The binder covers a surface of strands and connecting loops, where exposed backbone lies among aromatic and charged side chains. That surface belongs to a putative membrane protein from Streptomyces, possibly just one of its domains.

Target: MSLSFRNSYRTLVSVAYIKRFPNCPEGWLKRGWWNIQPGATVTVDGANVSAVNRFWYFHAEATDGAVWAGPIVTCVTNNAFEWCLNRCDPPTRNEGFREFDVNGFTNFTINLTP

The starting binder has two helices and two strands: VNKTYNLSDIDFDAYEKHMSRLSAERNRRMRAKYPNGEARIDIPAYDSDGYYAADSEEAREREEARLAAKKKR

Co-folded model of the target and the binder:
Amino acid sequence: MSLSFRNSYRTLVSVAYIKRFPNCPEGWLKRGWWNIQPGATVTVDGANVSAVNRFWYFHAEATDGAVWAGPIVTCVTNNAFEWCLNRCDPPTRNEGFREFDVNGFTNFTINLTP
Amino acid sequence: VNKTYNLSDIDFDAYEKHMSRLSAERNRRMRAKYPNGEARIDIPAYDSDGYYAADSEEAREREEARLAAKKKR
């Protein structure tokens, strides 16, 4: 039971994600970064993904400037982080996260392609 | 039209209700494709200037649901 990212891109890709998390005041937790070499797959969360929530969010960025992003904007930082949604300890940057829907699945893999 | 959102500005219960209706057909196709409860989706990179795919079926569903579920303030 897991959420995983596979890097099918040509450079290193760094990944952050947002999940439902009732212990946070806003109910969301954002976590980054997993640095994934081309061809590798990394499990970033060991939960049954549908038992957590239907909708998850991710942001990914490659060292050559390619992005996987979306319209859900929140702050991140360059170092590893595990923050409740509205925590923004400087220095930060705003990045767009993309939704994915895990409804009914226990294992979910995001394959990041060119 | 606002193209970006903060998750804390969305009534998530309302969002789920709208998405259940709007995405029902797409979800049925996805479950038929992956009957073992193990899914993979392929997501291509945007090049240097694009990360919002406004014309996809999913993008239209999400935009409609987010607008309908936006908290009043």
């Amino acid at each position: 039971m897991s959420l995983s990212f596979r890097n099918s891109y040509r450079t290193l890709v760094s990944v952050a994600y947002i999940k439902r998390f009732p212990n946070c005041p806003e109910g969301w937790l954002k976590r980054g970064w997993w640095n994934i070499q081309p061809g590798a797959t990394v499990t970033v969360d060991g939960a049954n993904v549908s038992a957590v929530n239907r909708f998850w969010y991710f942001h990914a960025e490659a060292t050559d400037g390619a992005v996987w992003a979306g319209p859900i904007v929140t702050c991140v930082t360059n170092n590893a982080f595990e923050w409740c949604l509205n925590r923004c300890d400087p220095p930060t940057r705003n990045e767009g996260f993309r939704e994915f829907d895990v409804n009914g699945f226990t294992n979910f893999t995001i394959n990041l392609t060119p | 039209v606002n193209k970006t959102y903060n998750l804390s500005d969305i009534d998530f219960d309302a969002y789920e209700k709208h998405m259940s209706r709007l995405s029902a057909e797409r979800n049925r196709r996805m479950r038929a494709k992956y009957p073992n409860g193990e899914a993979r989706i392929d997501i291509p990179a945007y090049d240097s200037d694009g990360y919002y795919a406004a014309d996809s079926e999913e993008a239209r569903e999400r935009e409609e649901a987010r607008l309908a579920a936006k908290k009043k303030r």

All structures and outcomes here come from computed models of the complex, not from measurements. Each candidate carries substitutions in the binder and is compared with the parent sequence, the best design so far.

Q: Say we engineer in A to F at position 39 and A to G at position 45. Gain, loss, or no real change in binding?

A: A large predicted loss. In the binder's second strand, F39 keeps alanine's contacts with target F105 and F108, but binder M30 loses both, perhaps crowded out by the ring. In the following loop, G45 has no methyl group to rest on target W68. Either substitution could be responsible.

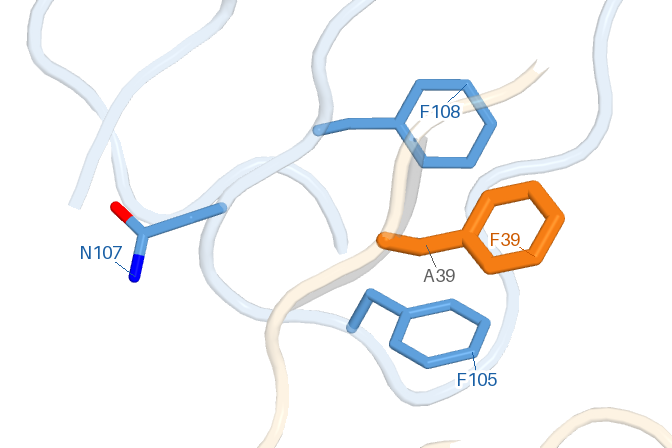
A to F at position 39 beside target F105, N107 and F108, with the old side chain gray, the new one orange and target residues blue. Here and below, any dashes link polar atoms that lie close in one sampled model; the text follows the consensus of the predictions, so the two can differ.

Q: How do E to I at position 16 and E to R at position 58 affect recognition of the target?

A: Recognition is predicted to suffer. Position 16, in the binder's first helix, touches target F55 before and after, and position 58, in the second helix, makes no lasting contact either way. The contacts do not explain the decline.

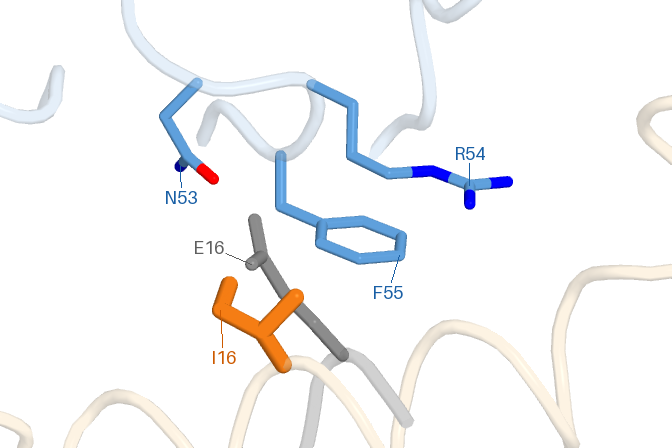
E to I at position 16, with target N53, R54 and F55.

Q: Would dropping the candidate with L to F at position 7 and R to F at position 40 mean missing a better binder?

A: No, predicted binding declines. Binder L7 reaches from a loop into a hydrophobic patch of target I18, W28, Y57, I72 and L85. F7 keeps all but Y57, while F40, in the second strand, adds target R6. However, binder F12 and Y15 leave target F55, so the extra bulk may unsettle the first helix.

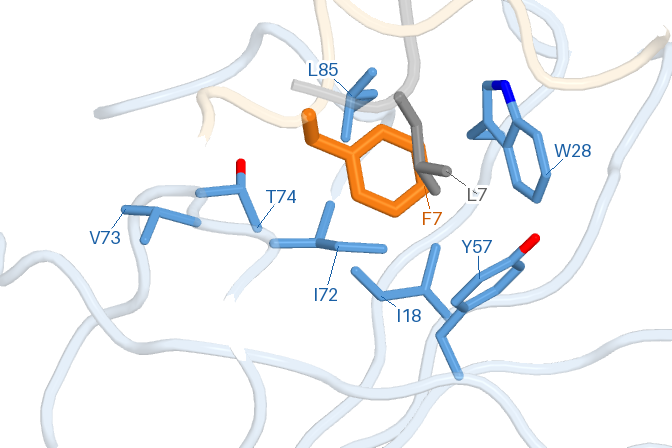
L to F at position 7, with target I18, W28, Y57, I72 and L85.

Q: Say we introduce G to D at position 37 and A to S at position 39. Gain, loss, or no real change?

A: A large predicted loss, with no reliable placement of the binder. In the parent sequence, loop residue G37 hydrogen-bonds to the backbone of target T106 and N107. Aspartate may resist a turn that glycine takes easily, or serine may suit target F105 and F108 poorly; both explanations are tentative.

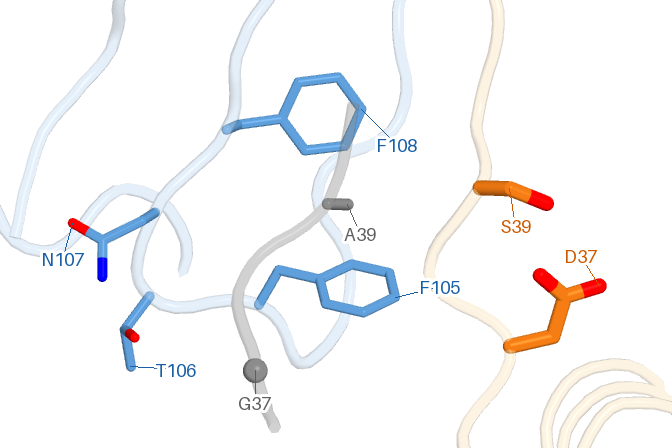
G to D at position 37 and A to S at position 39, overlaid on the parent's pose near target F105, T106, N107 and F108.

Q: What do R to S at position 31 and A to R at position 39 do to recognition?

A: It is expected to suffer. S31, in the first helix, no longer reaches target G104. R39 keeps target F105 but loses F108 and the backbone bond to N107. Larger and more polar replacements have both fared badly at position 39, suggesting a snug hydrophobic site, though none is tested alone.

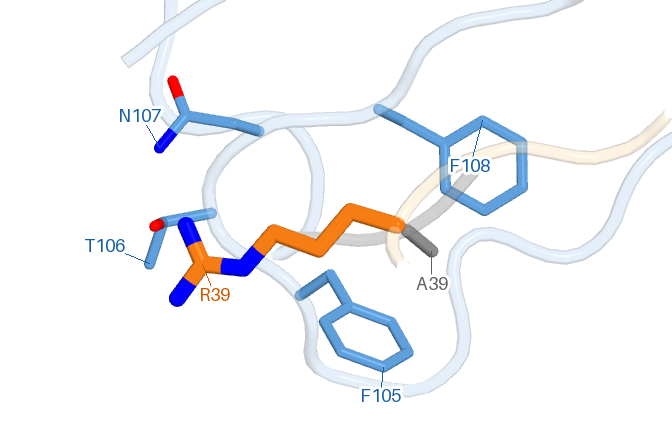
A to R at position 39, with target F105, N107 and F108.

Q: If the panel omits F to L at position 12 with R to T at position 40, do we miss a better binder?

A: Yes, it is predicted to bind better, and it becomes the parent sequence. In the first helix, L12 retains target W28 and N53 while trading F55 for R20. T40 keeps target T109 and releases N111. Leucine may fit more comfortably, and threonine generally favors strands, but the credit cannot be divided.

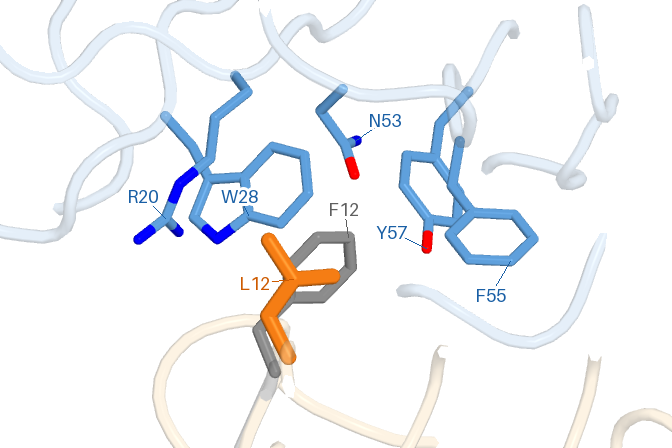
F to L at position 12, with target R20, W28, N53 and F55.

Q: Suppose we make Y to W at position 15 and E to Q at position 58. Gain, loss, or no real change?

A: A large loss in the model. Like tyrosine, W15 lies against target F55 and hydrogen-bonds to E99, while Q58 gives up only a glancing contact with target R98. Nearby, binder L12 loses target N53 and binder R62 stops packing against target E99. The larger ring may disturb its neighbors.

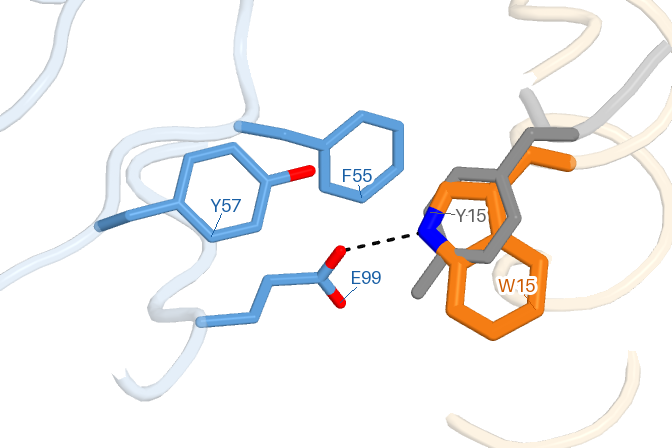
Y to W at position 15, with target F55, Y57 and E99.

Q: How does recognition respond to Y to L at position 5 and R to M at position 66?

A: It is predicted to suffer badly. L5 preserves the first strand's backbone bonds to target P71 and V73 and adds contact with I72. In the second helix, M66 gains target Y57 but forfeits arginine's salt bridge to target E99. Extra hydrophobic contact may be poor compensation for that charge pair.

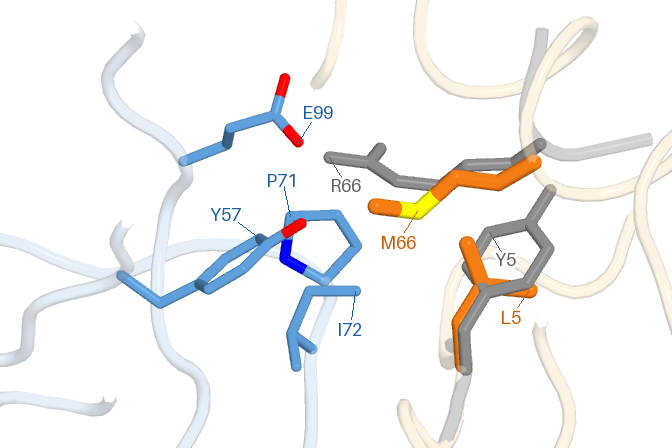
Y to L at position 5 and R to M at position 66, with target Y57, P71, I72 and E99.

Q: Would skipping I to M at position 41 with D to K at position 42 cost us a better binder?

A: No, predicted binding is about the same, so the parent sequence stays. M41 reproduces isoleucine's packing on target F108 and I110 and its backbone bonds. K42 touches target N111 without aspartate's hydrogen bond. This stretch of strand seems tolerant while its backbone pairing and hydrophobic contact survive.

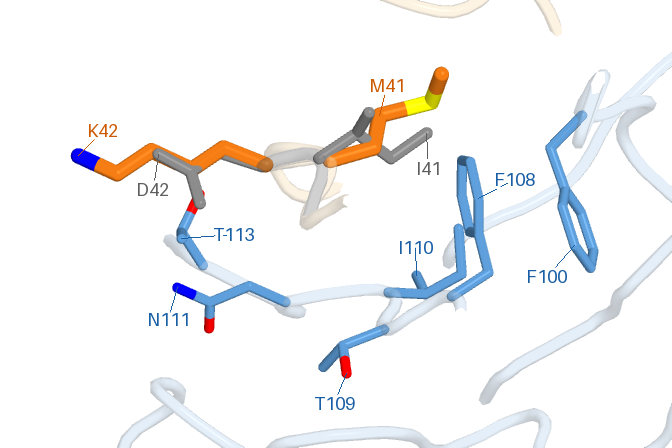
I to M at position 41 and D to K at position 42, with target F108, I110, N111 and T113.

Q: Say we build in P to N at position 44 and A to G at position 45. Gain, loss, or no real change?

A: A predicted loss, and the binder shifts. P44 only grazes the target, but A45 rests on target W68 and bonds to the T113 backbone. Their replacements merely brush target R98. Asparagine and glycine allow more backbone freedom, which may loosen this loop.

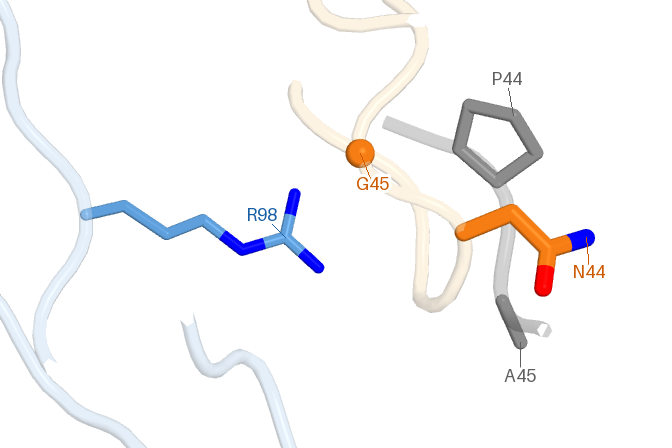
P to N at position 44 and A to G at position 45 near target R98, with the parent binder overlaid on the candidate's pose.

Q: What happens to recognition with L to F at position 7 and Y to W at position 15?

A: It falls sharply in the prediction. F7 keeps leucine's contacts and adds target L85, but W15 leaves target F55 and E99 for I72, and binder L12 loses target R20 and N53. Both substitutions also appear in earlier weaker candidates, suggesting little room for larger side chains here.

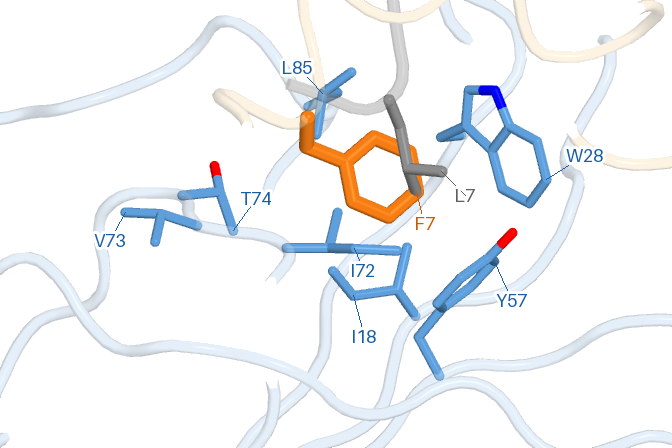
L to F at position 7, with target I18, W28, Y57, I72 and L85.

Q: Would we overlook a better binder by discarding T to V at position 4 with M to S at position 19?

A: No, predicted binding declines steeply. V4, in the first strand, loses threonine's contact with target V73. S19, in the first helix, still touches target F55 and adds a hydrogen bond to E99, but binder Y15 loses F55. Methionine's longer side chain may help organize this packing.

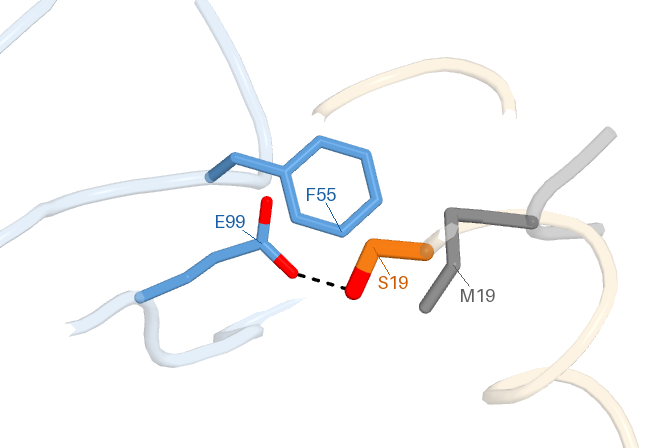
M to S at position 19, with target F55 and E99.

Q: Say we install M to R at position 19 and R to Y at position 66. Gain, loss, or no real change?

A: The model gives a loss. R19 keeps target F55 and forms a salt bridge to E99, while Y66 keeps target I72 and surrenders its own bridge to E99. Moving the charge apparently does not compensate, although arginine may also be a poorer partner than methionine for F55.

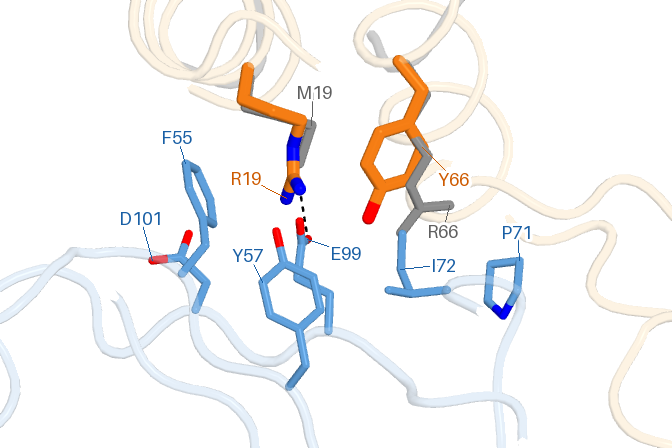
M to R at position 19 and R to Y at position 66, with target F55, I72 and E99.

Q: How is recognition affected by I to S at position 43 and A to P at position 45?

A: It is predicted to improve, making this the parent sequence. At the end of the second strand, S43 gives up packing on target F58, W68, R98 and I110, but hydrogen-bonds to R98 and retains its backbone bonds. P45 loses the backbone bond to target T113 yet nestles against A66, W68 and P114. The new polar contact, a stiffer loop, or both may outweigh the losses.

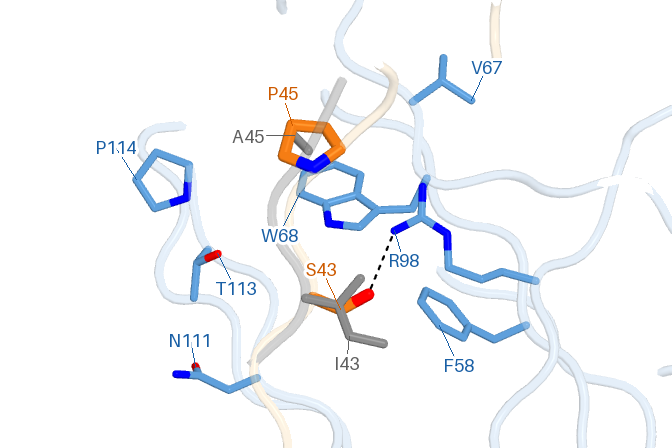
I to S at position 43 and A to P at position 45, with target F58, W68, R98, T113 and P114.

Q: Does leaving out M to R at position 30 with A to S at position 53 mean missing a better binder?

A: No, binding is expected to weaken. R30, in the first helix, keeps target F105 and adds a hydrogen bond to the D101 backbone. Loop position 53 makes no persistent contact in either form. The contacts offer no clear cause, though a charge may be unwelcome beside F105.

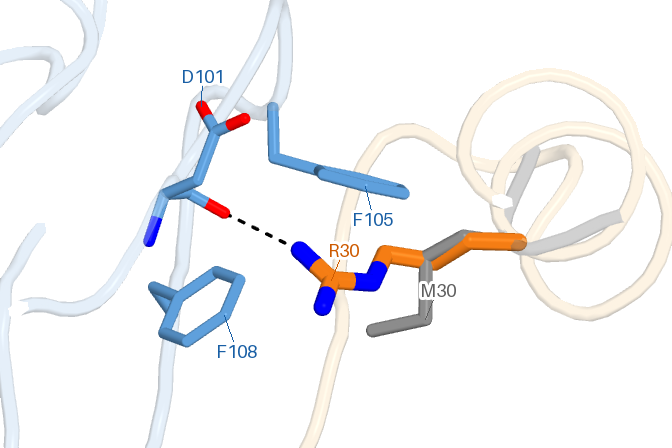
M to R at position 30, with target D101, F105 and F108.

Q: Suppose we put in E to K at position 16 and P to D at position 45. Gain, loss, or no real change?

A: A large predicted loss, and the model finds no dependable binding arrangement. Judging from the parent sequence, lysine would bring a like charge near target R54, and aspartate would replace proline's ring with a charge beside target W68. Either could be disruptive.

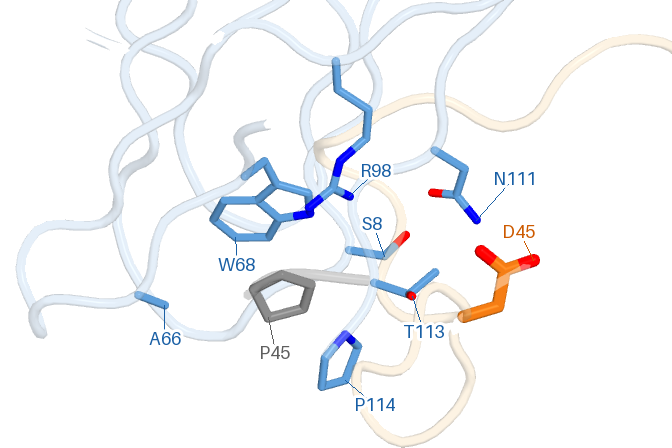
P to D at position 45, overlaid on the parent's pose near target A66, W68 and P114.

Q: What is the effect on recognition of S to N at position 8 and P to I at position 44?

A: Predicted recognition looks essentially the same, so neither is carried forward. N8 exchanges contact with target E26 for a hydrogen bond to N86. I44 preserves the backbone bond to target R98 and adds packing on P114. Both loop positions seem to allow some variation.

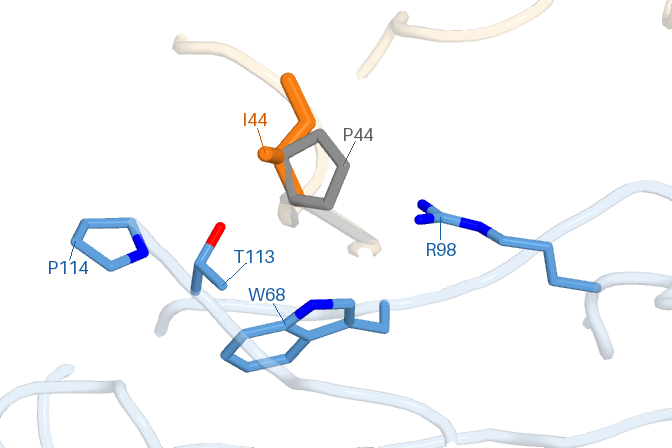
P to I at position 44, with target W68, R98, T113 and P114.

The best design carries F to L at position 12, R to T at position 40, I to S at position 43 and A to P at position 45. It is predicted to bind better than the start, with a confidently modelled interface: VNKTYNLSDIDLDAYEKHMSRLSAERNRRMRAKYPNGEATIDSPPYDSDGYYAADSEEAREREEARLAAKKKR

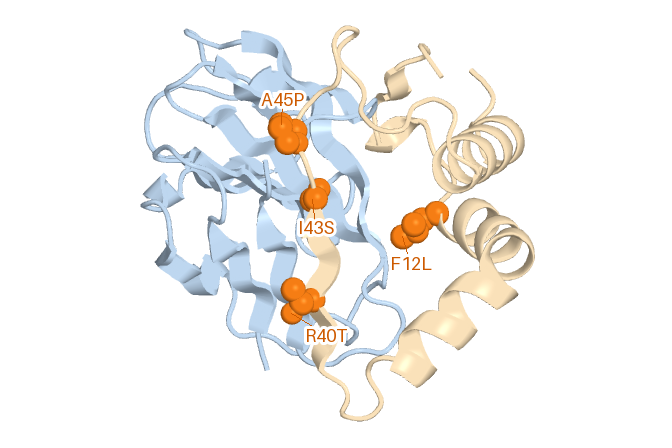
The final complex, with the target pale blue, the binder pale orange and side chains that differ from the start as orange spheres.

Because substitutions come in pairs, lessons about single positions remain inferences. The predictions favor backbone pairing at two sites: binder Y5 with target P71 and V73, and binder residues 37 to 43 with the target stretch from T106 to T113. Along the latter, they favor glycine at 37, alanine at 39, threonine at 40, isoleucine or methionine at 41, and serine at 43 facing target R98, followed by proline at 45 against target W68.

Elsewhere, they favor leucines at binder positions 7 and 12 around target W28, tyrosine at 15 and methionine at 19 on target F55, methionine at 30 on target F105, and arginine at 66 paired with target E99. They argue against larger rings at binder positions 7, 15 and 39, glycine or aspartate at 45, and replacing the binder's E16 or R66.